Student: The target is UPF0235 protein Avin_03050: MSWYRWDGEDLILACHLQPKASKDEFAGLHGERLKIRLTAPPVEGKANAHLLAFLAGVFGVPKSQVSLESGESNRQKRVRIRRPRQLPALPGLAPRPDA

The starting antibody Fv, numbered sequentially along each chain, is: VH: QLQLQESGPGLVKPSETLTLTCTVSGGSIKSIFAYWVWIRQPPGKGLEWIGHIGAAGSTEYNPSLKSRVTVSVDTSKNQFSLKLNSVAATDTALYYCARFPRKGLDWNKHIWGQGTLVTVSS VL: QSALTQPASVSGSPGQSITISCTGTSSDVRYFNYLSWYQQHPGKAPELMIYKVSKRLSGVSDRFSGSKSGNTASLTISGLQAEDEADYYCSSYTEGNQLVFGGGTKLTVL

Co-folded model of the target and the binder:
Amino acid sequence: MSWYRWDGEDLILACHLQPKASKDEFAGLHGERLKIRLTAPPVEGKANAHLLAFLAGVFGVPKSQVSLESGESNRQKRVRIRRPRQLPALPGLAPRPDA
Amino acid sequence: QLQLQESGPGLVKPSETLTLTCTVSGGSIKSIFAYWVWIRQPPGKGLEWIGHIGAAGSTEYNPSLKSRVTVSVDTSKNQFSLKLNSVAATDTALYYCARFPRKGLDWNKHIWGQGTLVTVSS
Amino acid sequence: QSALTQPASVSGSPGQSITISCTGTSSDVRYFNYLSWYQQHPGKAPELMIYKVSKRLSGVSDRFSGSKSGNTASLTISGLQAEDEADYYCSSYTEGNQLVFGGGTKLTVL
Repeated sequence: MSWYRWDGEDLILACHLQPKASKDEFAGLHGERLKIRLTAPPVEGKANAHLLAFLAGVFGVPKSQVSLESGESNRQKRVRIRRPRQLPALPGLAPRPDA
Repeated sequence: QLQLQESGPGLVKPSETLTLTCTVSGGSIKSIFAYWVWIRQPPGKGLEWIGHIGAAGSTEYNPSLKSRVTVSVDTSKNQFSLKLNSVAATDTALYYCARFPRKGLDWNKHIWGQGTLVTVSS
Repeated sequence: QSALTQPASVSGSPGQSITISCTGTSSDVRYFNYLSWYQQHPGKAPELMIYKVSKRLSGVSDRFSGSKSGNTASLTISGLQAEDEADYYCSSYTEGNQLVFGGGTKLTVL
């Protein structure tokens, strides 16, 4: 199972979150999840908001196009990015195949 | 302005390891929006993608070379490298390093080095 | 590995139009929206000409155009000139974010 999939024009990410890091960064794969380090404290509301803002910036979309689908109180998160405008050079991340 | 320069040996003996380095100047290798790419061209033949490295352990290799190839980054030196094990005469080629922008924004930053010829000979 | 098939050579006279084909498998076609064309003059590194099938890089003559139909992409050069004599490569992604080049086409201007 891949750490990401396309759902129509939306990108679905399986993430493993590490708060209280020295910087916001992608830290490779942990199993079938993308490991993400964040500077946010390990307070779930603040860490979640920070995660969504970080991903919005990376994928070039407003925060309103990034939503947490599961894992509100869990380090294992599922995030939806609606219609991403750009893709980072992450492990195996391919553009959406078109018809 | 961003520039890439290959360096390494011009002659390598069969069964040895080829190591090439690409030095990046005029910009940072740390971008999460670029692939750092190795491509080769045997004399009189076409282009062959060897592999590339992106962010967060993002490596991909040509399946025909995967068992022998490693691409790596040294951010402290702003360099990326190719290691090709157990070379044979068929590995004789002009080797290019390149920066391929990740999707959509910087197609004018699709930059190649000038290439370095590597000959595999006894 | 997936292959992109190009004719080994094409030729034309000055002023004519020529077309270079690039044919992939059914799996390659799914990524043809990211197909690029490179021009390589002798002794030089390849230069990107066309990206995303049909978009010309800034400074590339509008004599160069790209298109696709089915599993074939095409580079068309109109008003052929002597300096167009070069090798031409198509390139695209495959599944798994691997890069593939076509075998190349030598264009001769007669």

How does it sit?

Tutor: Every structure and binding outcome here comes from computation rather than experiment. The antibody mainly holds the target's proline-rich C-terminal stretch. Heavy Ile32 and Phe33 cover target Val58 and Pro88, while heavy Ile32 and Ala55 hydrogen-bond to target Ala89, backbone to backbone. Heavy Arg102 lies along this stretch, and light CDR1 meets target Pro95 through Asp98.

Student: The first trial is heavy A34T/Y35W/R102K. Heavy Ala34 grazes target Ala89, heavy Tyr35 rests against it, and heavy Arg102 contacts target Leu87 through Ala89, Leu93 and Pro95.

Tutor: The modelled interface deteriorates sharply, leaving no reliable pose. Lysine may not replace arginine's broad hydrogen-bonding group, but the other mutations could also be responsible.

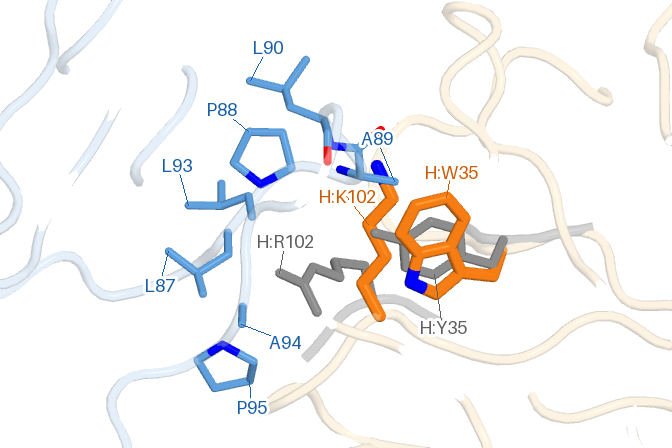
Heavy R102K and Y35W are overlaid on the earlier pose, old side chains gray and new orange, with target residues including Leu87, Ala89 and Leu93 blue. The close-ups each come from a single predicted structure, whose polar contacts are dashed; the description keeps to bonds found in a majority of the models.

Student: What about heavy H110Q with light L57P? Neither original residue steadily touches the target.

Tutor: That scores above the start and becomes the baseline. Neither replacement makes steady contact, and heavy Arg102 stops touching target Ala89, so contacts don't explain the gain.

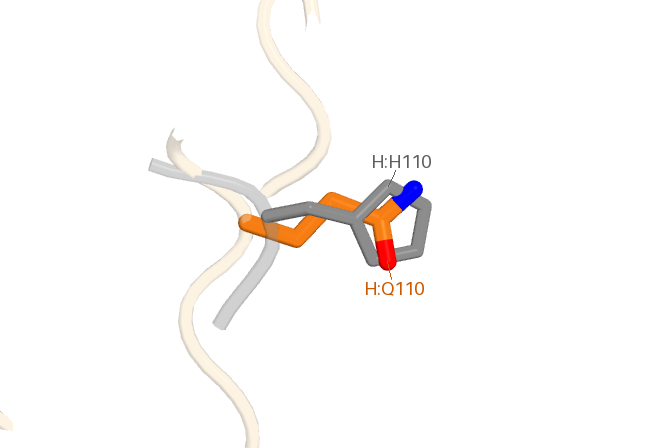
Heavy H110Q is shown, with no target residue close enough to draw.

Student: Next is heavy A55M with light N33F/Y34G. Heavy Ala55 bonds to target Ala89, light Asn33 currently lacks steady contact, and light Tyr34 meets target Pro95 and Arg96.

Tutor: Predicted affinity is far lower, and the binder cannot be placed confidently. Glycine removes a ring lying against proline and a hydrogen-bonding hydroxyl, one plausible cause.

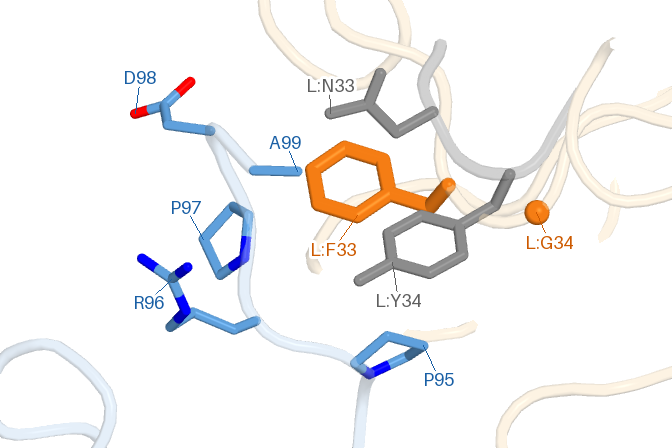
Light N33F/Y34G is overlaid on the earlier pose beside target Pro95 through Ala99.

Student: And heavy F33T with light N97G? Heavy Phe33 nestles among target Val58, Gln86, Leu87 and Pro88; light Asn97 touches target Ala94.

Tutor: It scores far below the baseline, without a dependable pose. Threonine may be too small and polar for that largely hydrophobic patch, though its effect isn't isolated.

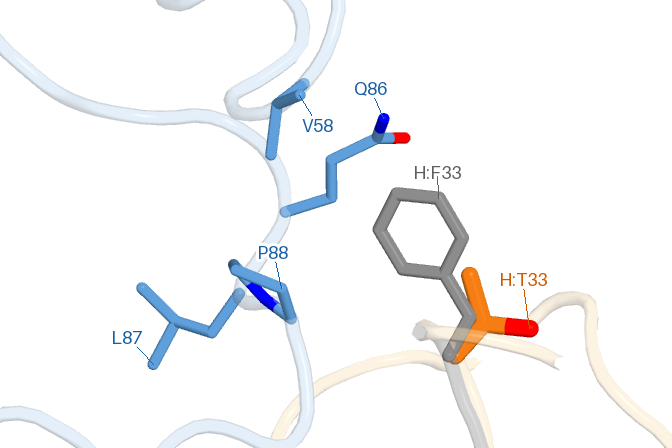
Heavy F33T is overlaid on the earlier pose near target Val58 and Gln86 through Pro88.

Student: Then heavy K30N/S58G/D106V. Of these, only Ser58 has steady contacts, touching target Leu90 and Pro91 and bonding to the former's backbone.

Tutor: The modelled interface improves, and all three carry forward. Heavy Gly58 only brushes target Pro91, while heavy Arg102 regains target Ala89. Glycine might let the loop settle differently, but the other mutations could contribute.

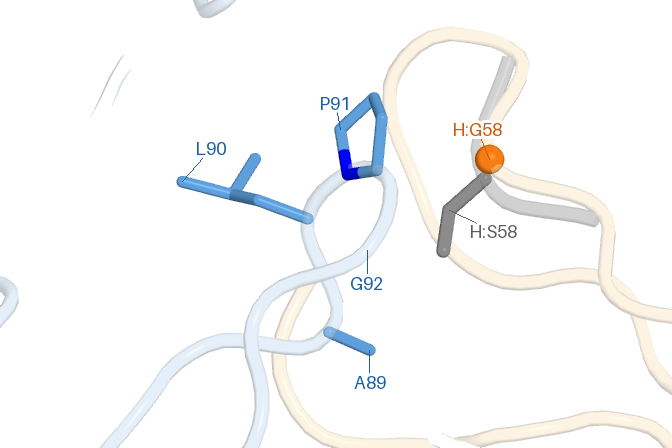
Heavy S58G appears beside target Ala89 through Gly92.

Student: How about heavy A55E with light N33F? The originals hydrogen-bond to target Ala89 and Asp98, respectively.

Tutor: The pair is far inferior by the score. Heavy Glu55 keeps the backbone bond and touches target Leu90; light Phe33 meets target Asp98 without bonding. Both look mismatched: a charge beside leucine, a greasy ring beside aspartate.

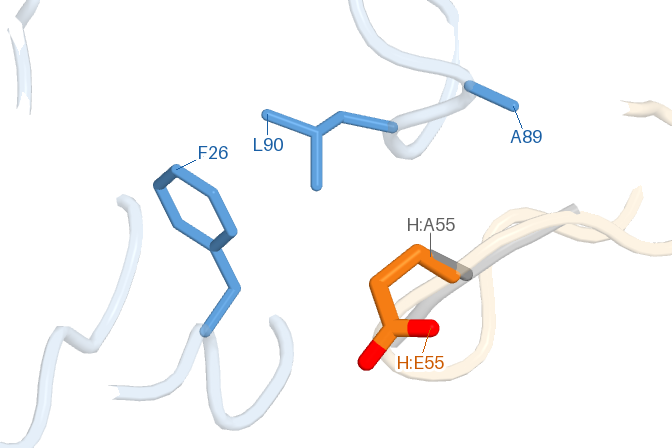
Heavy A55E appears with target Phe26, Ala89 and Leu90.

Student: Heavy F33R/K103V replaces the ring on the target's Val58 patch and a lysine touching target Gln86.

Tutor: This is predicted to be very harmful, and no trustworthy pose emerges. Putting arginine's charge on a hydrophobic surface is a likely cost.

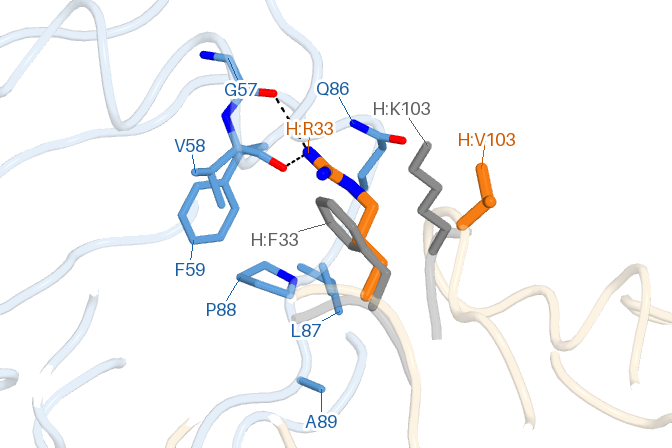
Heavy F33R/K103V is shown near target Val58 and Gln86 through Ala89.

Student: What of heavy I32V with light Y31R? Heavy Ile32 contacts target Val58, Pro88 and Ala89; light Tyr31 leans on target Pro97.

Tutor: Predicted affinity is much lower, with the placement uncertain. Valine shortens the hydrophobic reach and arginine removes a ring suited to proline; either could matter.

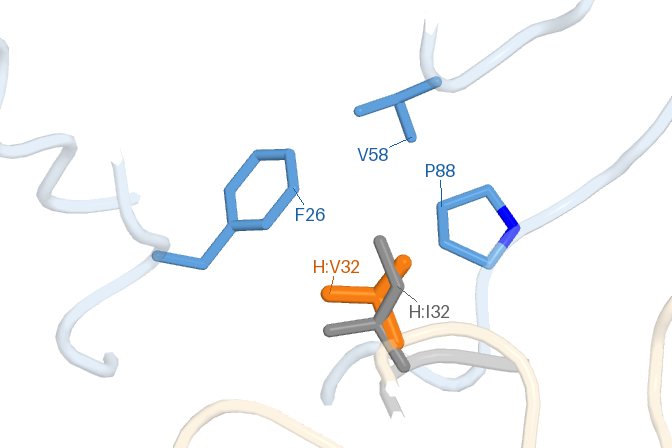
Heavy I32V appears with target Phe26, Val58 and Pro88.

Student: Now heavy A55V with light R30G. Heavy Ala55 bonds to target Ala89; light Arg30 touches target Pro97 and bonds to target Asp98's backbone.

Tutor: The modelled interface deteriorates greatly. Heavy Val55 has no steady contact and light Gly30 merely grazes target Asp98, although light Tyr31 and Phe32 gain contacts. Branched valine may obstruct the backbone pairing.

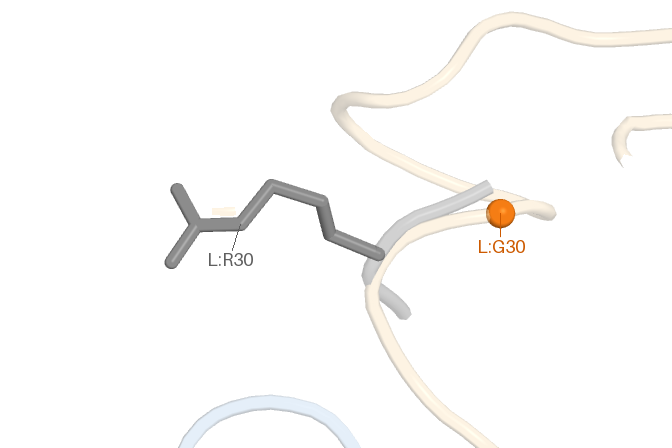
Light R30G is shown with the old binder overlaid on the new pose and no target residue within drawing range.

Student: And heavy G58S with light Y34F/Y93E? Heavy Gly58 brushes target Pro91. Both light tyrosines touch target Pro95, and light Tyr34 bonds to target Arg96's backbone.

Tutor: It scores far below the baseline and cannot be positioned reliably. Earlier designs accommodate heavy Ser58, so suspicion falls on the lost hydroxyl or the new charge beside proline.

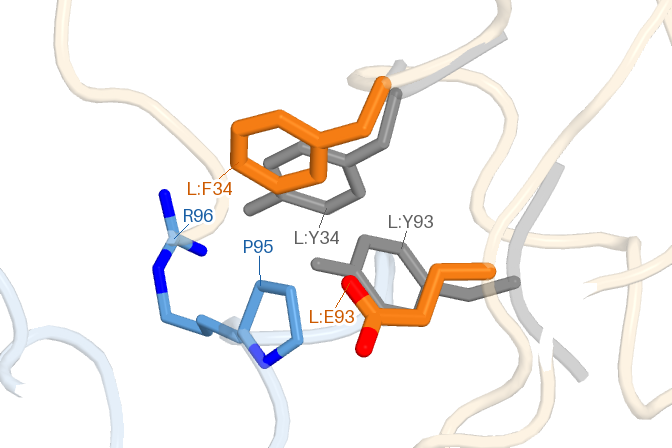
Light Y34F/Y93E is overlaid on the earlier pose beside target Pro95 and Arg96.

Student: Next, heavy Y35R/P101D/K103V. The tyrosine touches target Ala89, the lysine target Gln86, and the proline nothing steadily.

Tutor: This is superior by the score and becomes the baseline. The new residues make glancing contact at most, but heavy Arg102 gains hydrogen bonds to target Gln86 and Leu87, and heavy Gly104 to target Gln86. Some contacts go, including heavy Phe33's with target Val58. Together, the mutations may reshape heavy CDR3 to follow the target.

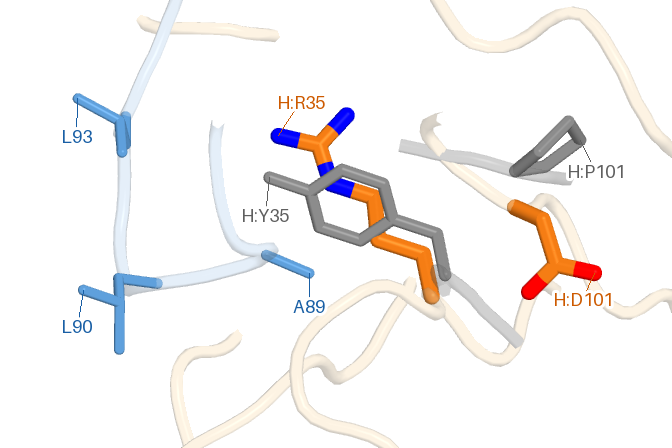
Heavy Y35R/P101D appears near target Ala89, Leu90 and Leu93.

Student: What about heavy I32H/F33M? The isoleucine contacts target Val58, Pro88 and Ala89; the phenylalanine covers target Gln86 through Pro88.

Tutor: Predicted affinity is far lower. Heavy His32 keeps the backbone bond and touches target Phe26, Phe54 and Val58, while heavy Met33 retains the ring's partners. However, heavy Arg102 loses its bonds to target Gln86 through Pro88, suggesting that the altered packing disturbs heavy CDR3.

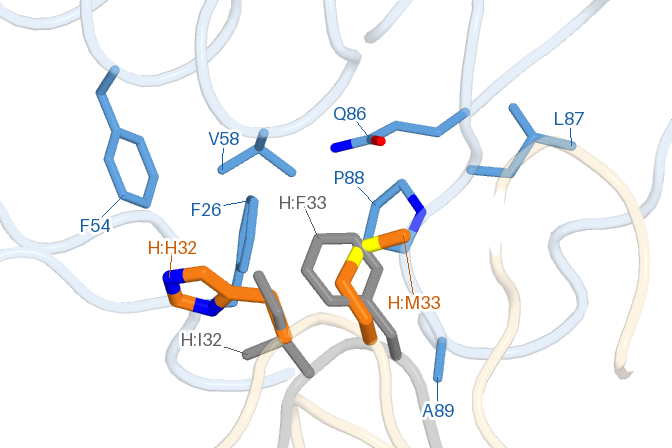
Heavy I32H/F33M is shown with target Phe26, Phe54, Val58 and Gln86 through Ala89.

Student: Then heavy A55V/G104S with light Y93F. Heavy Ala55 bonds to target Ala89, and heavy Gly104 to target Gln86 and Leu87; light Tyr93 now lacks steady contact.

Tutor: The combination is predicted to be very harmful. Those bonds vanish, heavy Ser104 just skims target Arg85, and light Phe93 makes no steady contact. Close backbone approaches may require small residues at both heavy positions.

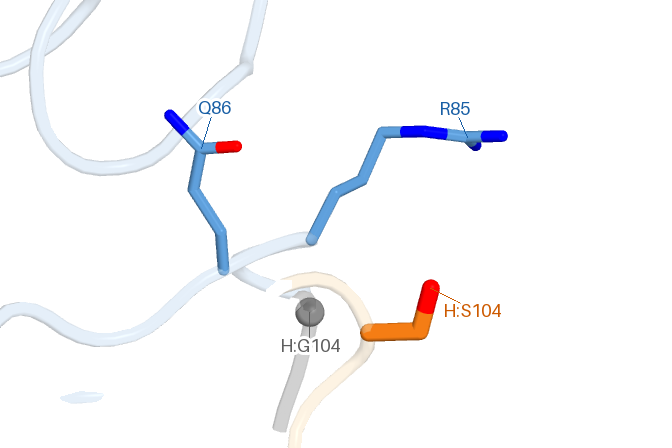
Heavy G104S appears beside target Arg85 and Gln86.

Student: And heavy F33L/A56L? The originals touch target Gln86 through Pro88 and target Phe26, respectively.

Tutor: It scores below the baseline. Heavy Leu56 additionally reaches target Gly28, Leu90 and Pro91, but heavy Leu33 misses target Leu87, and heavy Arg102 loses bonds to target Gln86 and Leu87. The extra packing apparently doesn't compensate.

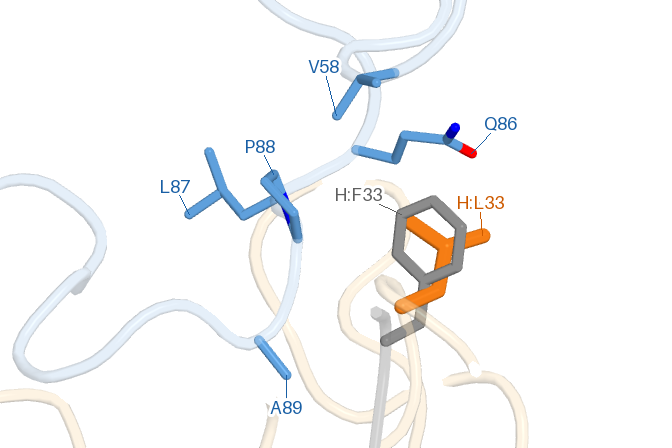
Heavy F33L is shown with target Val58 and Gln86 through Ala89.

Student: How does heavy G58Q with light R30K/N33D fare? Heavy Gly58 brushes target Pro91, light Arg30 rests on target Pro97, and light Asn33 grazes target Asp98 and Ala99.

Tutor: It is far inferior by the score. Heavy Gln58 settles against target Pro91, but light Lys30 loses steady contact, and light Asp33 sits against target Asp98, where like charges probably repel.

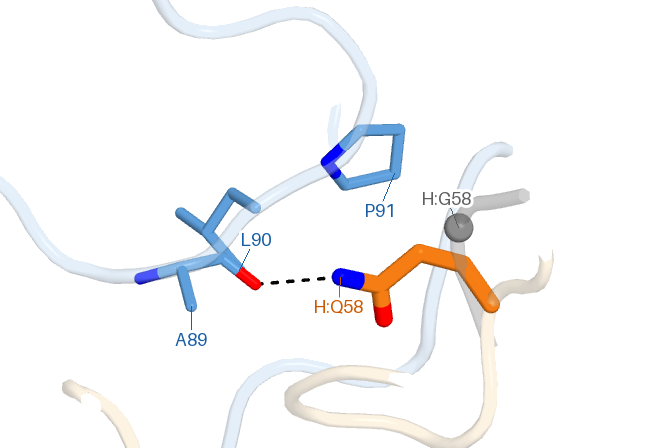
Heavy G58Q appears near target Ala89 through Pro91.

Student: Which design is best overall?

Tutor: The one carrying heavy K30N/Y35R/S58G/P101D/K103V/D106V/H110Q and light L57P. It scores far above the start, with a confidently predicted interface: VH: QLQLQESGPGLVKPSETLTLTCTVSGGSINSIFARWVWIRQPPGKGLEWIGHIGAAGGTEYNPSLKSRVTVSVDTSKNQFSLKLNSVAATDTALYYCARFDRVGLVWNKQIWGQGTLVTVSS VL: QSALTQPASVSGSPGQSITISCTGTSSDVRYFNYLSWYQQHPGKAPELMIYKVSKRPSGVSDRFSGSKSGNTASLTISGLQAEDEADYYCSSYTEGNQLVFGGGTKLTVL

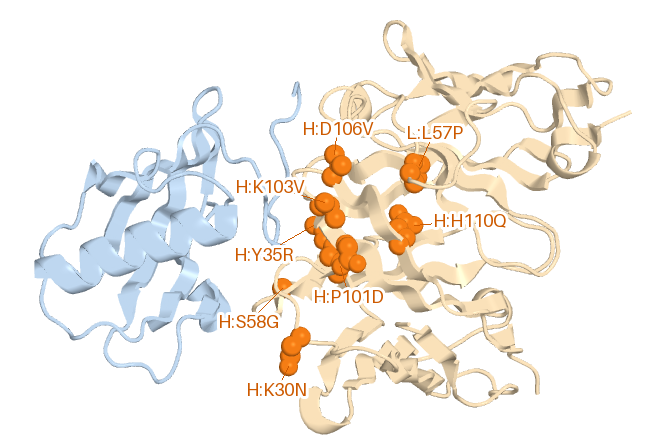
The final complex shows the target pale blue, the binder pale orange, and side chains differing from the start as orange spheres.

Student: So what does this target want?

Tutor: Mutations come in groups here, so individual preferences are inferences. The predictions favor hydrophobic heavy Ile32 and Phe33 around target Pro88, small heavy Ala55 and Gly104 for backbone pairing, and heavy Arg102 bonding along the target's backbone. Heavy Leu105 and Trp107 add nonpolar contact with target Leu87 and Ala89. On the light chain, they favor Arg30 and the rings of Tyr31 and Tyr34 along target Ala94 through Pro97. They argue against polar or charged residues at heavy 33, added bulk at heavy 55 or 104, acid beside target Asp98, and extra packing that costs heavy CDR3 its hydrogen bonds.